# Reshaping a minibinder's interface with a DUF4252 protein

The starting design was an 84-residue minibinder that set three helices against a DUF4252 domain-containing protein from Carboxylicivirga.

Target sequence: MRWLAVIGFYLVSLLTLANSLNDVRNSFHSIASEQDLNEFLKMVEGLDDALIVPYQLAASMQRAEYAANPFKKLKYFNEGKEQLEAYIISHPNNIEGYYVRLLIQSEVPAFLGYKDNMKSDINFVIEHIEEAELPDTYKQLMKANITKIRQNHKL

Starting design: QSLSSFSGSDEEQKRRLRRFLLRMLSKFFKKEEEEEEEDDDDDDDEEEEEEGDDEDLRKAAKAAAKQGLNKKDAVEEILDWLLR

Co-folded model of the target and the binder:
Amino acid sequence: MRWLAVIGFYLVSLLTLANSLNDVRNSFHSIASEQDLNEFLKMVEGLDDALIVPYQLAASMQRAEYAANPFKKLKYFNEGKEQLEAYIISHPNNIEGYYVRLLIQSEVPAFLGYKDNMKSDINFVIEHIEEAELPDTYKQLMKANITKIRQNHKL
Amino acid sequence: QSLSSFSGSDEEQKRRLRRFLLRMLSKFFKKEEEEEEEDDDDDDDEEEEEEGDDEDLRKAAKAAAKQGLNKKDAVEEILDWLLR
């Protein structure tokens, strides 16, 4: 096999993976309805990448917003919270785990007792975002969202 | 969004669900107070519904109590979120 053909196949595979991951990131931030949420969950179901797990878990927790059954609301929240916390423990250097936890904690009601990590998560993301291997446009989105959260929560 | 377009029976069901949840939350907050006062190993004669729906509601009540909310405010916030 000629090495030029092997390199070409490798480069195409890398571009395909990078596009899928960015599609997950962008689609997550675009969820605005139950239909959008269901389409997102279907899209990520076929992906097997540890880097998408925080977004998958956050979207699973967002099912609580659209659940008419009060007990399912709590179930979706509690299960997603437990799995996200376990993910962060297992991946303590993954900036996106902390970023996604910050997004969730900024939106949930205080009585759920899940707002204690917002300040530390902001600090971790700000400290590491410039060295992170993320697209520049996504770093700008993350910084903009963090700025909005700091203003809304007086952090 | 279309919940208000359903029949009046949907509103009645929602009121019944609210009363049911209120009763359960009141029991969970009362039970929390008794456990705090009774550190003895009194067998609770109540069946514990450890798995499923009741456990999740108990967790919400416990989390709200730990946030320093008074009982009335906690119950109202929990119900408002659950029935939103």
């Amino acid at each position: 096999m000629r090495w030029l053909a092997v390199i070409g196949f490798y480069l195409v595979s890398l571009l395909t993976l990078a596009n899928s991951l960015n599609d997950v990131r962008n689609s997550f931030h675009s969820i605005a309805s139950e239909q959008d949420l269901n389409e997102f969950l279907k899209m990520v179901e076929g992906l097997d990448d540890a880097l998408i797990v925080p977004y998958q878990l956050a979207a699973s927790m967002q099912r609580a917003e659209y659940a008419a059954n009060p007990f399912k609301k709590l179930k979706y929240f509690n299960e997603g919270k437990e799995q996200l916390e376990a993910y962060i423990i297992s991946h303590p250097n993954n900036i996106e785990g902390y970023y996604v936890r910050l997004l969730i904690q900024s939106e949930v009601p205080a009585f759920l007792g899940y707002k204690d990590n917002m300040k530390s998560d902001i600090n971790f993301v700000i400290e590491h975002i410039e060295e992170a291997e993320l697209p520049d446009t996504y770093k700008q989105l993350m910084k903009a969202n963090i700025t909005k959260i700091r203003q809304n929560h007086k952090l | 969004q279309s919940l208000s377009s359903f029949s009046g029976s949907d509103e009645e069901q929602k009121r019944r669900l609210r009363r049911f949840l209120l009763r359960m939350l009141s029991k969970f907050f009362k039970k929390e107070e008794e456990e705090e006062e009774e550190d003895d190993d009194d067998d609770d004669d109540e069946e514990e519904e450890e798995e499923g729906d009741d456990e999740d509601l108990r967790k919400a009540a416990k989390a709200a109590a730990k946030q320093g909310l008074n009982k009335k405010d906690a119950v109202e916030e929990i119900l408002d979120w659950l029935l939103r």

The binder's first helix rested on target P70 and F71. Its second ran from target F71 and L74 to target F111, L112 and G113, while its third laid W81 across a patch that included target L74 and F111. Below, residues belong to the binder unless marked as the target's.

All structures and changes in binding were computed by a model, and none was measured.

## The second and third helices around target L74

Carrying D56Y and L82W, the binder was predicted to bind worse than the starting design, which remained the current lead. In the second helix, D56 had touched target L74 and hydrogen-bonded to target N78; tyrosine also reached target K75 but lost the bond. In the third, W82 bonded to the backbone of target P70 but left target L74. Either bulky ring may have shifted the fit.

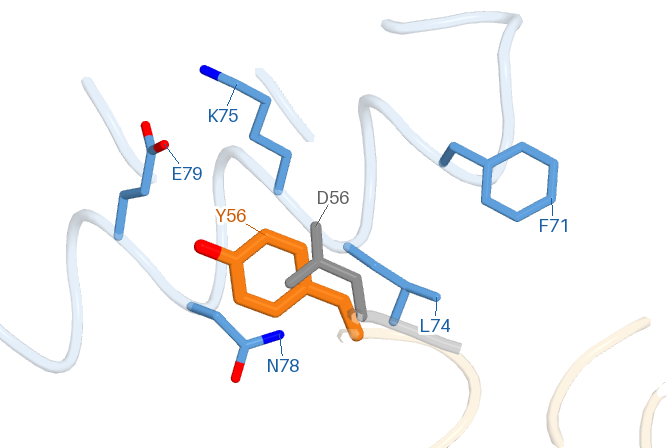
D56Y beside target L74, K75 and N78, with the old side chain gray, the new one orange and the target's residues blue. In every panel, a dashed line is a polar contact in that particular model; the text follows the consensus of the predictions, so the two can differ.

The binder was next modified through D53N and D56M, and its predicted affinity fell. N53, in the second helix, stayed against target F71. M56 met target F71 and L74 but made no hydrogen bond to target N78, and the salt bridge from K59 to target E82 disappeared. Added hydrophobic contact apparently did not repay the polar losses.

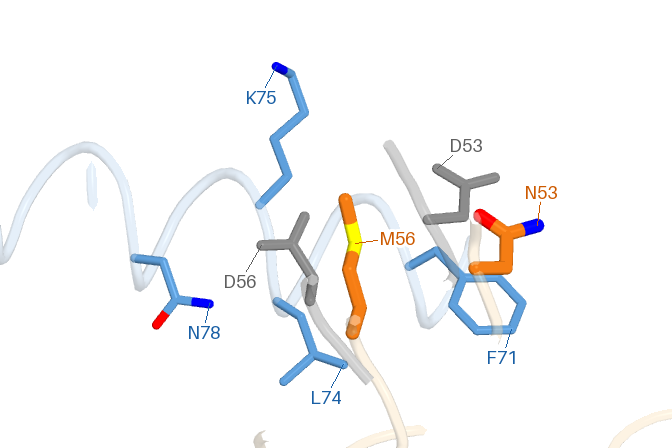
D56M and D53N near target F71, L74 and N78.

The D53N and A60L variant engaged the target more strongly in the model than the current lead did. A60, in the second helix, had scarcely reached the target, whereas leucine spanned target L74, F111 and L112, plausibly filling a hydrophobic gap. N53 still met target F71, and R84 gained a salt bridge to target E65. Both substitutions were carried forward.

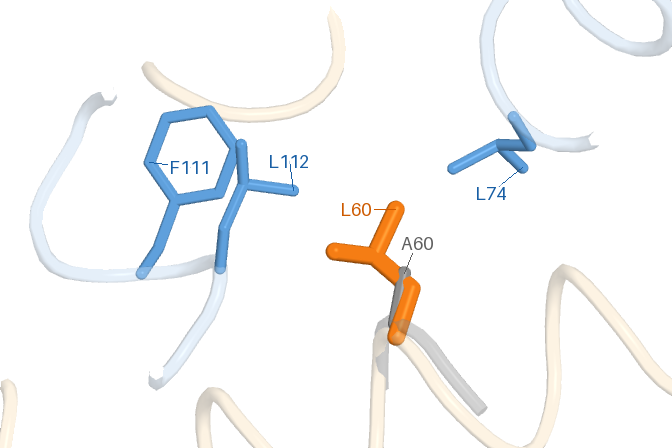
A60L with target L74, F111 and L112.

E77R and L82I, both in the third helix, were expected to render the binder less potent at binding than the current lead. R77 stayed against target F111, while I82 kept target L74 but traded target P70 for K73. L57 lost target F71 and L60 lost target F111, suggesting that the disturbance spread to the second helix.

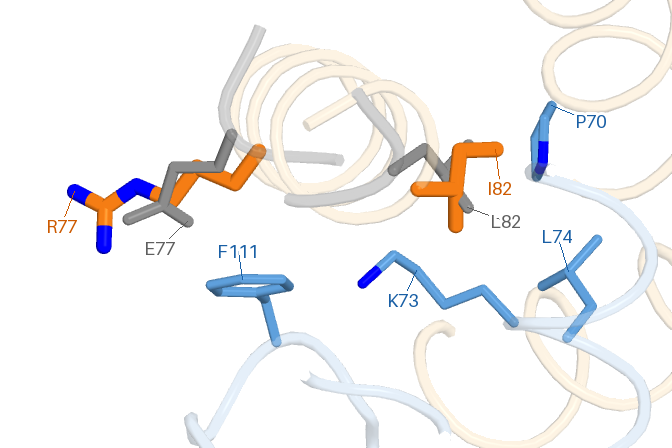
L82I and E77R with target P70, K73, L74 and F111.

## Around target F111 and its neighboring backbone

A63N and L69M were scored together, and the verdict was a predicted gain. A63, in the second helix, had only brushed the target. Asparagine hydrogen-bonded to the backbone of target F111 and L112 and lay against target F111 and G113. An amide suits exposed backbone, and these bonds may explain the gain, since M69, in a loop, had less contact with target F111 than leucine had. Both substitutions joined the current lead.

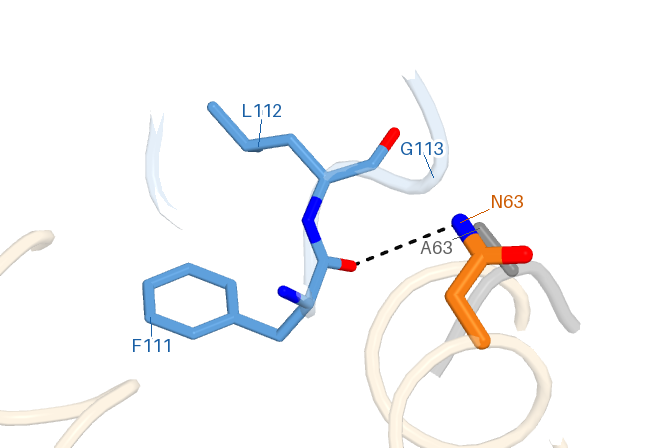
A63N beside target F111, L112 and G113.

The L60F and E77Y design was compared with the current lead, and its predicted binding was judged far worse. F60 retained target L74, F111 and L112, and Y77 added target P109 to its contact with target F111. However, L57 lost target F71 and N63 lost target G113, as though the larger rings had displaced their neighbors.

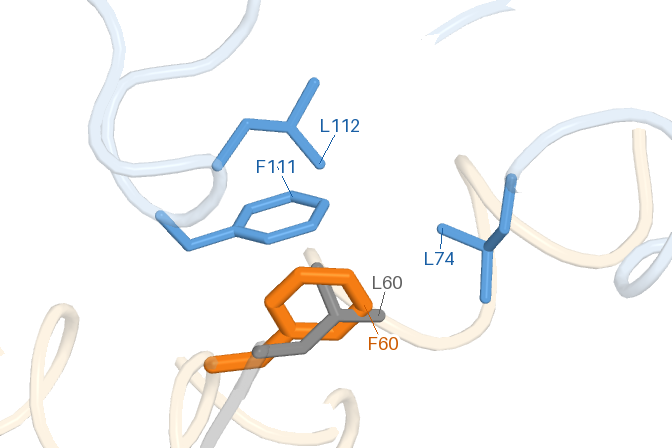
L60F among target L74, F111 and L112.

With L60F and I78M, the binder was predicted to bind far worse than the current lead. F60 again kept leucine's partners, and M78, in the third helix, met target F111 as isoleucine had. Only the contact between Q67 and target A110 vanished, so the contacts did little to explain so large a drop.

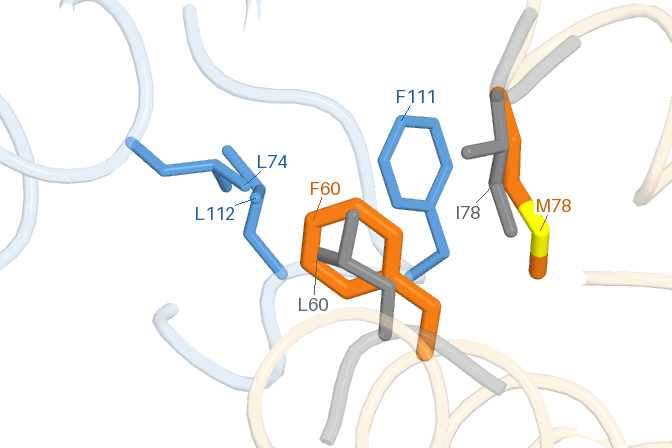
L60F and I78M with target L74, F111 and L112.

When the binder was modified through N53D and N63S, its computed affinity fell. Position 53 kept target F71. S63 bonded to the backbone of target F111 and G113 instead of target F111 and L112, and lacked asparagine's close packing. Hydrogen bonding alone may therefore not have been enough at this position.

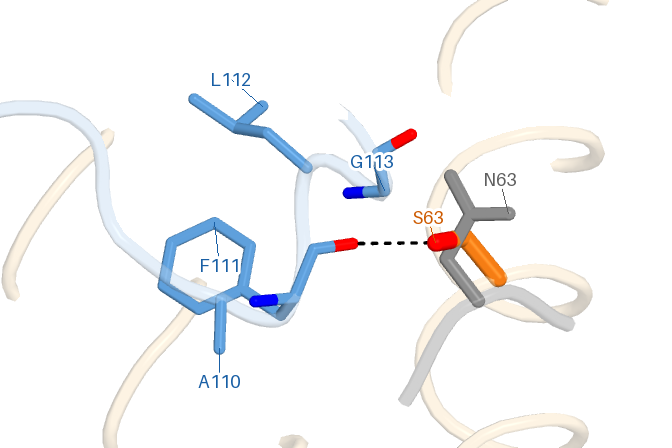
N63S beside target A110, F111, L112 and G113.

The L60F and L83F variant was modelled as engaging the target less strongly than the current lead did. At the end of the third helix, F83 turned a marginal contact with target P70 into a full one. F60 kept the same partners, but L57 again lost target F71 and N63 lost target G113. Every design with L60F had fared worse, suggesting that a rigid ring fitted this site less well than leucine.

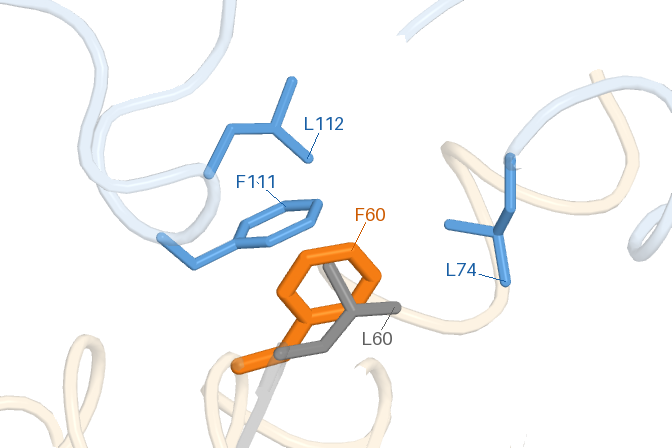
L60F facing target L74, F111 and L112.

## The flank at target P70 and F71

L83F and R84Y were expected to leave the binder less potent at binding than the current lead. F83 again settled against target P70. At the chain's end, tyrosine only skimmed target E65, A67 and K73, as arginine did in the current lead. D56 lost target L74, and removing a positive charge near target E65 may also have mattered.

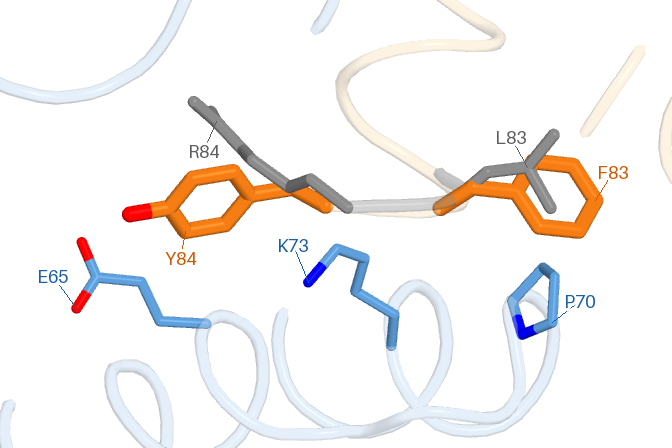
R84Y and L83F near target E65, P70 and K73.

Scoring L21M with E77V returned a predicted loss. M21, in the first helix, kept target P70, and V77 kept target F111. The unchanged contacts did not explain the result, although valine generally suits a helix less well than glutamate.

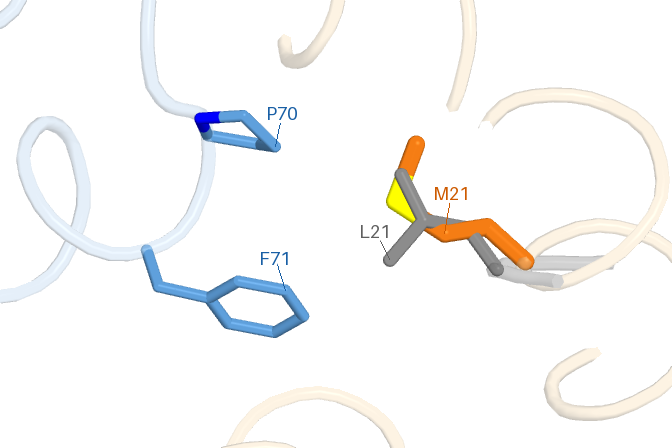
L21M beside target P70 and F71.

The F20V and N53D design was weighed against the current lead, and its modelled binding was judged about equivalent. F20, in the first helix, had only grazed target F71, and valine made no lasting contact. D53 met target F71 just as asparagine had. Unless their effects cancelled, neither substitution mattered much, and neither was kept.

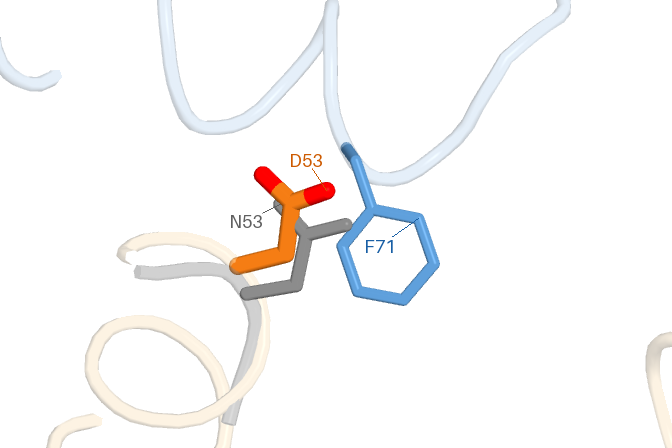
N53D next to target F71.

## The second helix's binding face and its neighbors

Carrying L60A and A64G, the binder was predicted to bind worse than the current lead. Alanine at 60 gave up target L74 and L112 and only brushed target F111, while position 64 remained at the fringe of target F111. New first-helix contacts with target F71 did not compensate. This supported a space-filling role for L60, though glycine may also have loosened the helix.

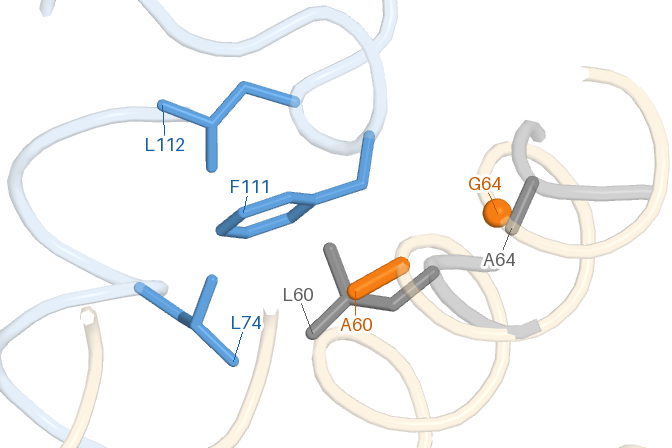
L60A and A64G with target L74, F111 and L112.

The binder was then altered through N53H and L57A, and its predicted affinity dropped. H53 maintained the contact with target F71, but A57 no longer held any target residue. The loss of leucine's hydrophobic contact with target F71 was the likelier cause.

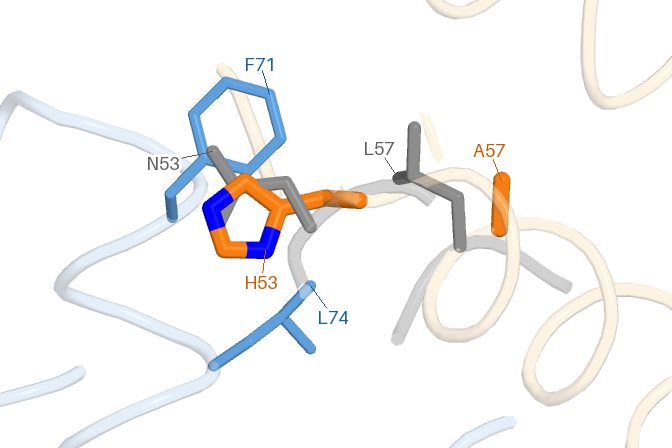
N53H and L57A near target F71 and L74.

The D56F and L83I variant engaged the target less strongly in the model than the current lead did. F56 lay against target L74 and K75 but could not hydrogen-bond to target N78, and I83 lost a faint contact with target P70. Tyrosine, methionine and phenylalanine at 56 had each removed that bond in a losing design, hinting that it was worth keeping.

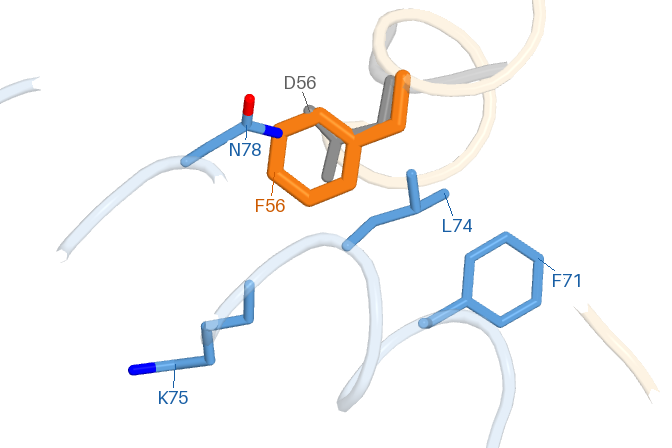
D56F beside target L74, K75 and N78.

L60M and N63D were expected to make the binder far less potent at binding than the current lead. M60 preserved leucine's partners. D63 kept target G113 but lost the bonds to the backbone of target F111 and L112, plausibly because aspartate cannot donate hydrogen bonds to carbonyls as asparagine and serine can. K59 also came close to the like-charged target K81.

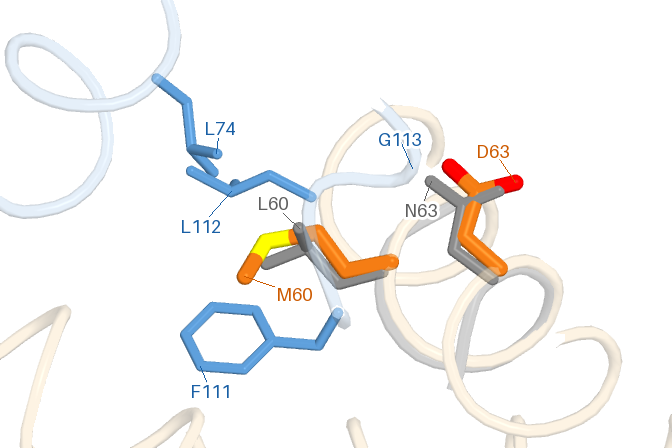
L60M and N63D with target L74, F111, L112 and G113.

F20K and L57N were scored, and the verdict was a large predicted loss. Neither new side chain stayed in contact with the target, whereas L57 had rested on target F71 and F20 had grazed it. Polar groups were probably poor company for that aromatic ring, and may also have disturbed the binder's own packing.

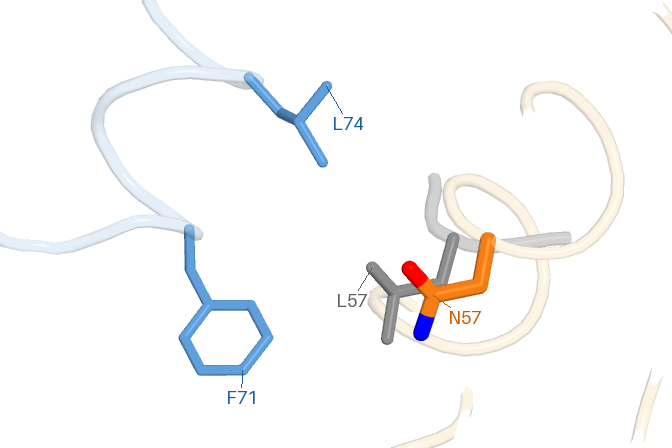
L57N near target F71 and L74.

## The third helix and the C-terminus

The L82I and R84F design was assessed against the current lead, and its computed binding was judged far worse. I82 retained target P70 and L74, while F84 lost arginine's slight contacts with target E65 and K73. Farther away, L21 left target P70, D56 left target L74, and N63 lost its bond to target F111. Both designs with L82I disturbed distant contacts, so isoleucine's branching near the backbone may have changed how the binder sat.

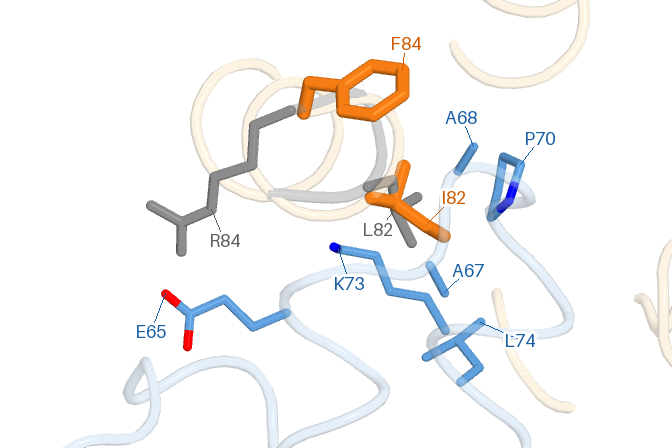
L82I and R84F with target E65, A67, P70, K73 and L74.

Bearing I78H and L83V, the binder was predicted to bind far worse than the current lead. I78 had rested against target F111, and L83 had just reached target P70. The model could not place this design reliably, so its new contacts were unknown. A polar histidine in a hydrophobic position was one possible cause.

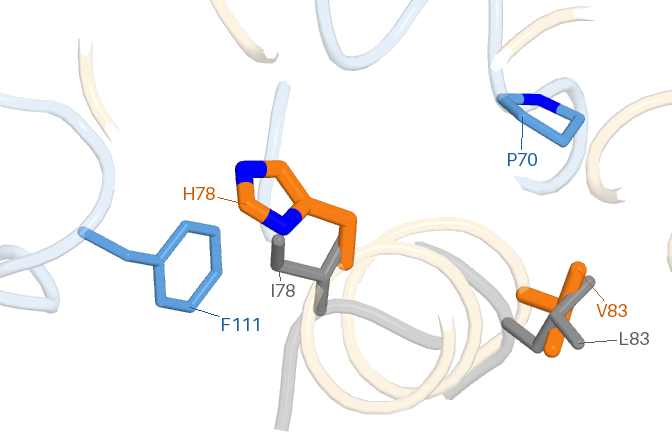
I78H and L83V with target P70 and F111.

## The interface as a whole

The best design carried D53N, A60L, A63N and L69M. It was predicted to bind far better than the starting design, and its interface was modelled with confidence.

Final design: QSLSSFSGSDEEQKRRLRRFLLRMLSKFFKKEEEEEEEDDDDDDDEEEEEEGNDEDLRKLAKNAAKQGMNKKDAVEEILDWLLR

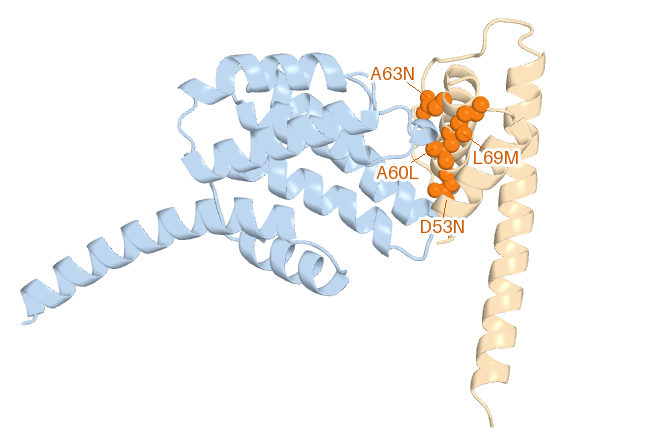
The final complex, with the target pale blue, the binder pale orange and the side chains that differ from the start as orange spheres.

Because substitutions came in pairs, preferences at single positions were inferences. The predictions favored hydrophobic cover for target P70, F71, L74, F111 and L112. That meant leucine at 57 against target F71, leucine at 60 between target L74, F111 and L112, isoleucine at 78 against target F111, and leucine at 82 across target P70 and L74. W81 contacted much of this surface, though it was never varied.

At the edges, the predictions favored specific polar partners: aspartate at 56 to bond with target N78, and asparagine at 63 to bond with and fit against the backbone around target F111 and L112. Position 53 appeared to accept either aspartate or asparagine.

They disfavored alanine or phenylalanine at 60, small or polar residues at 57, large hydrophobic residues at 56, aspartate or serine at 63, methionine or histidine at 78, and isoleucine or tryptophan at 82. Extra bulk at 77, 83 or 84 brought no predicted benefit in the pairs tried. Overall, the model preferred side chains just large enough to fill the hydrophobic center while leaving the hydrogen bonds on either side intact.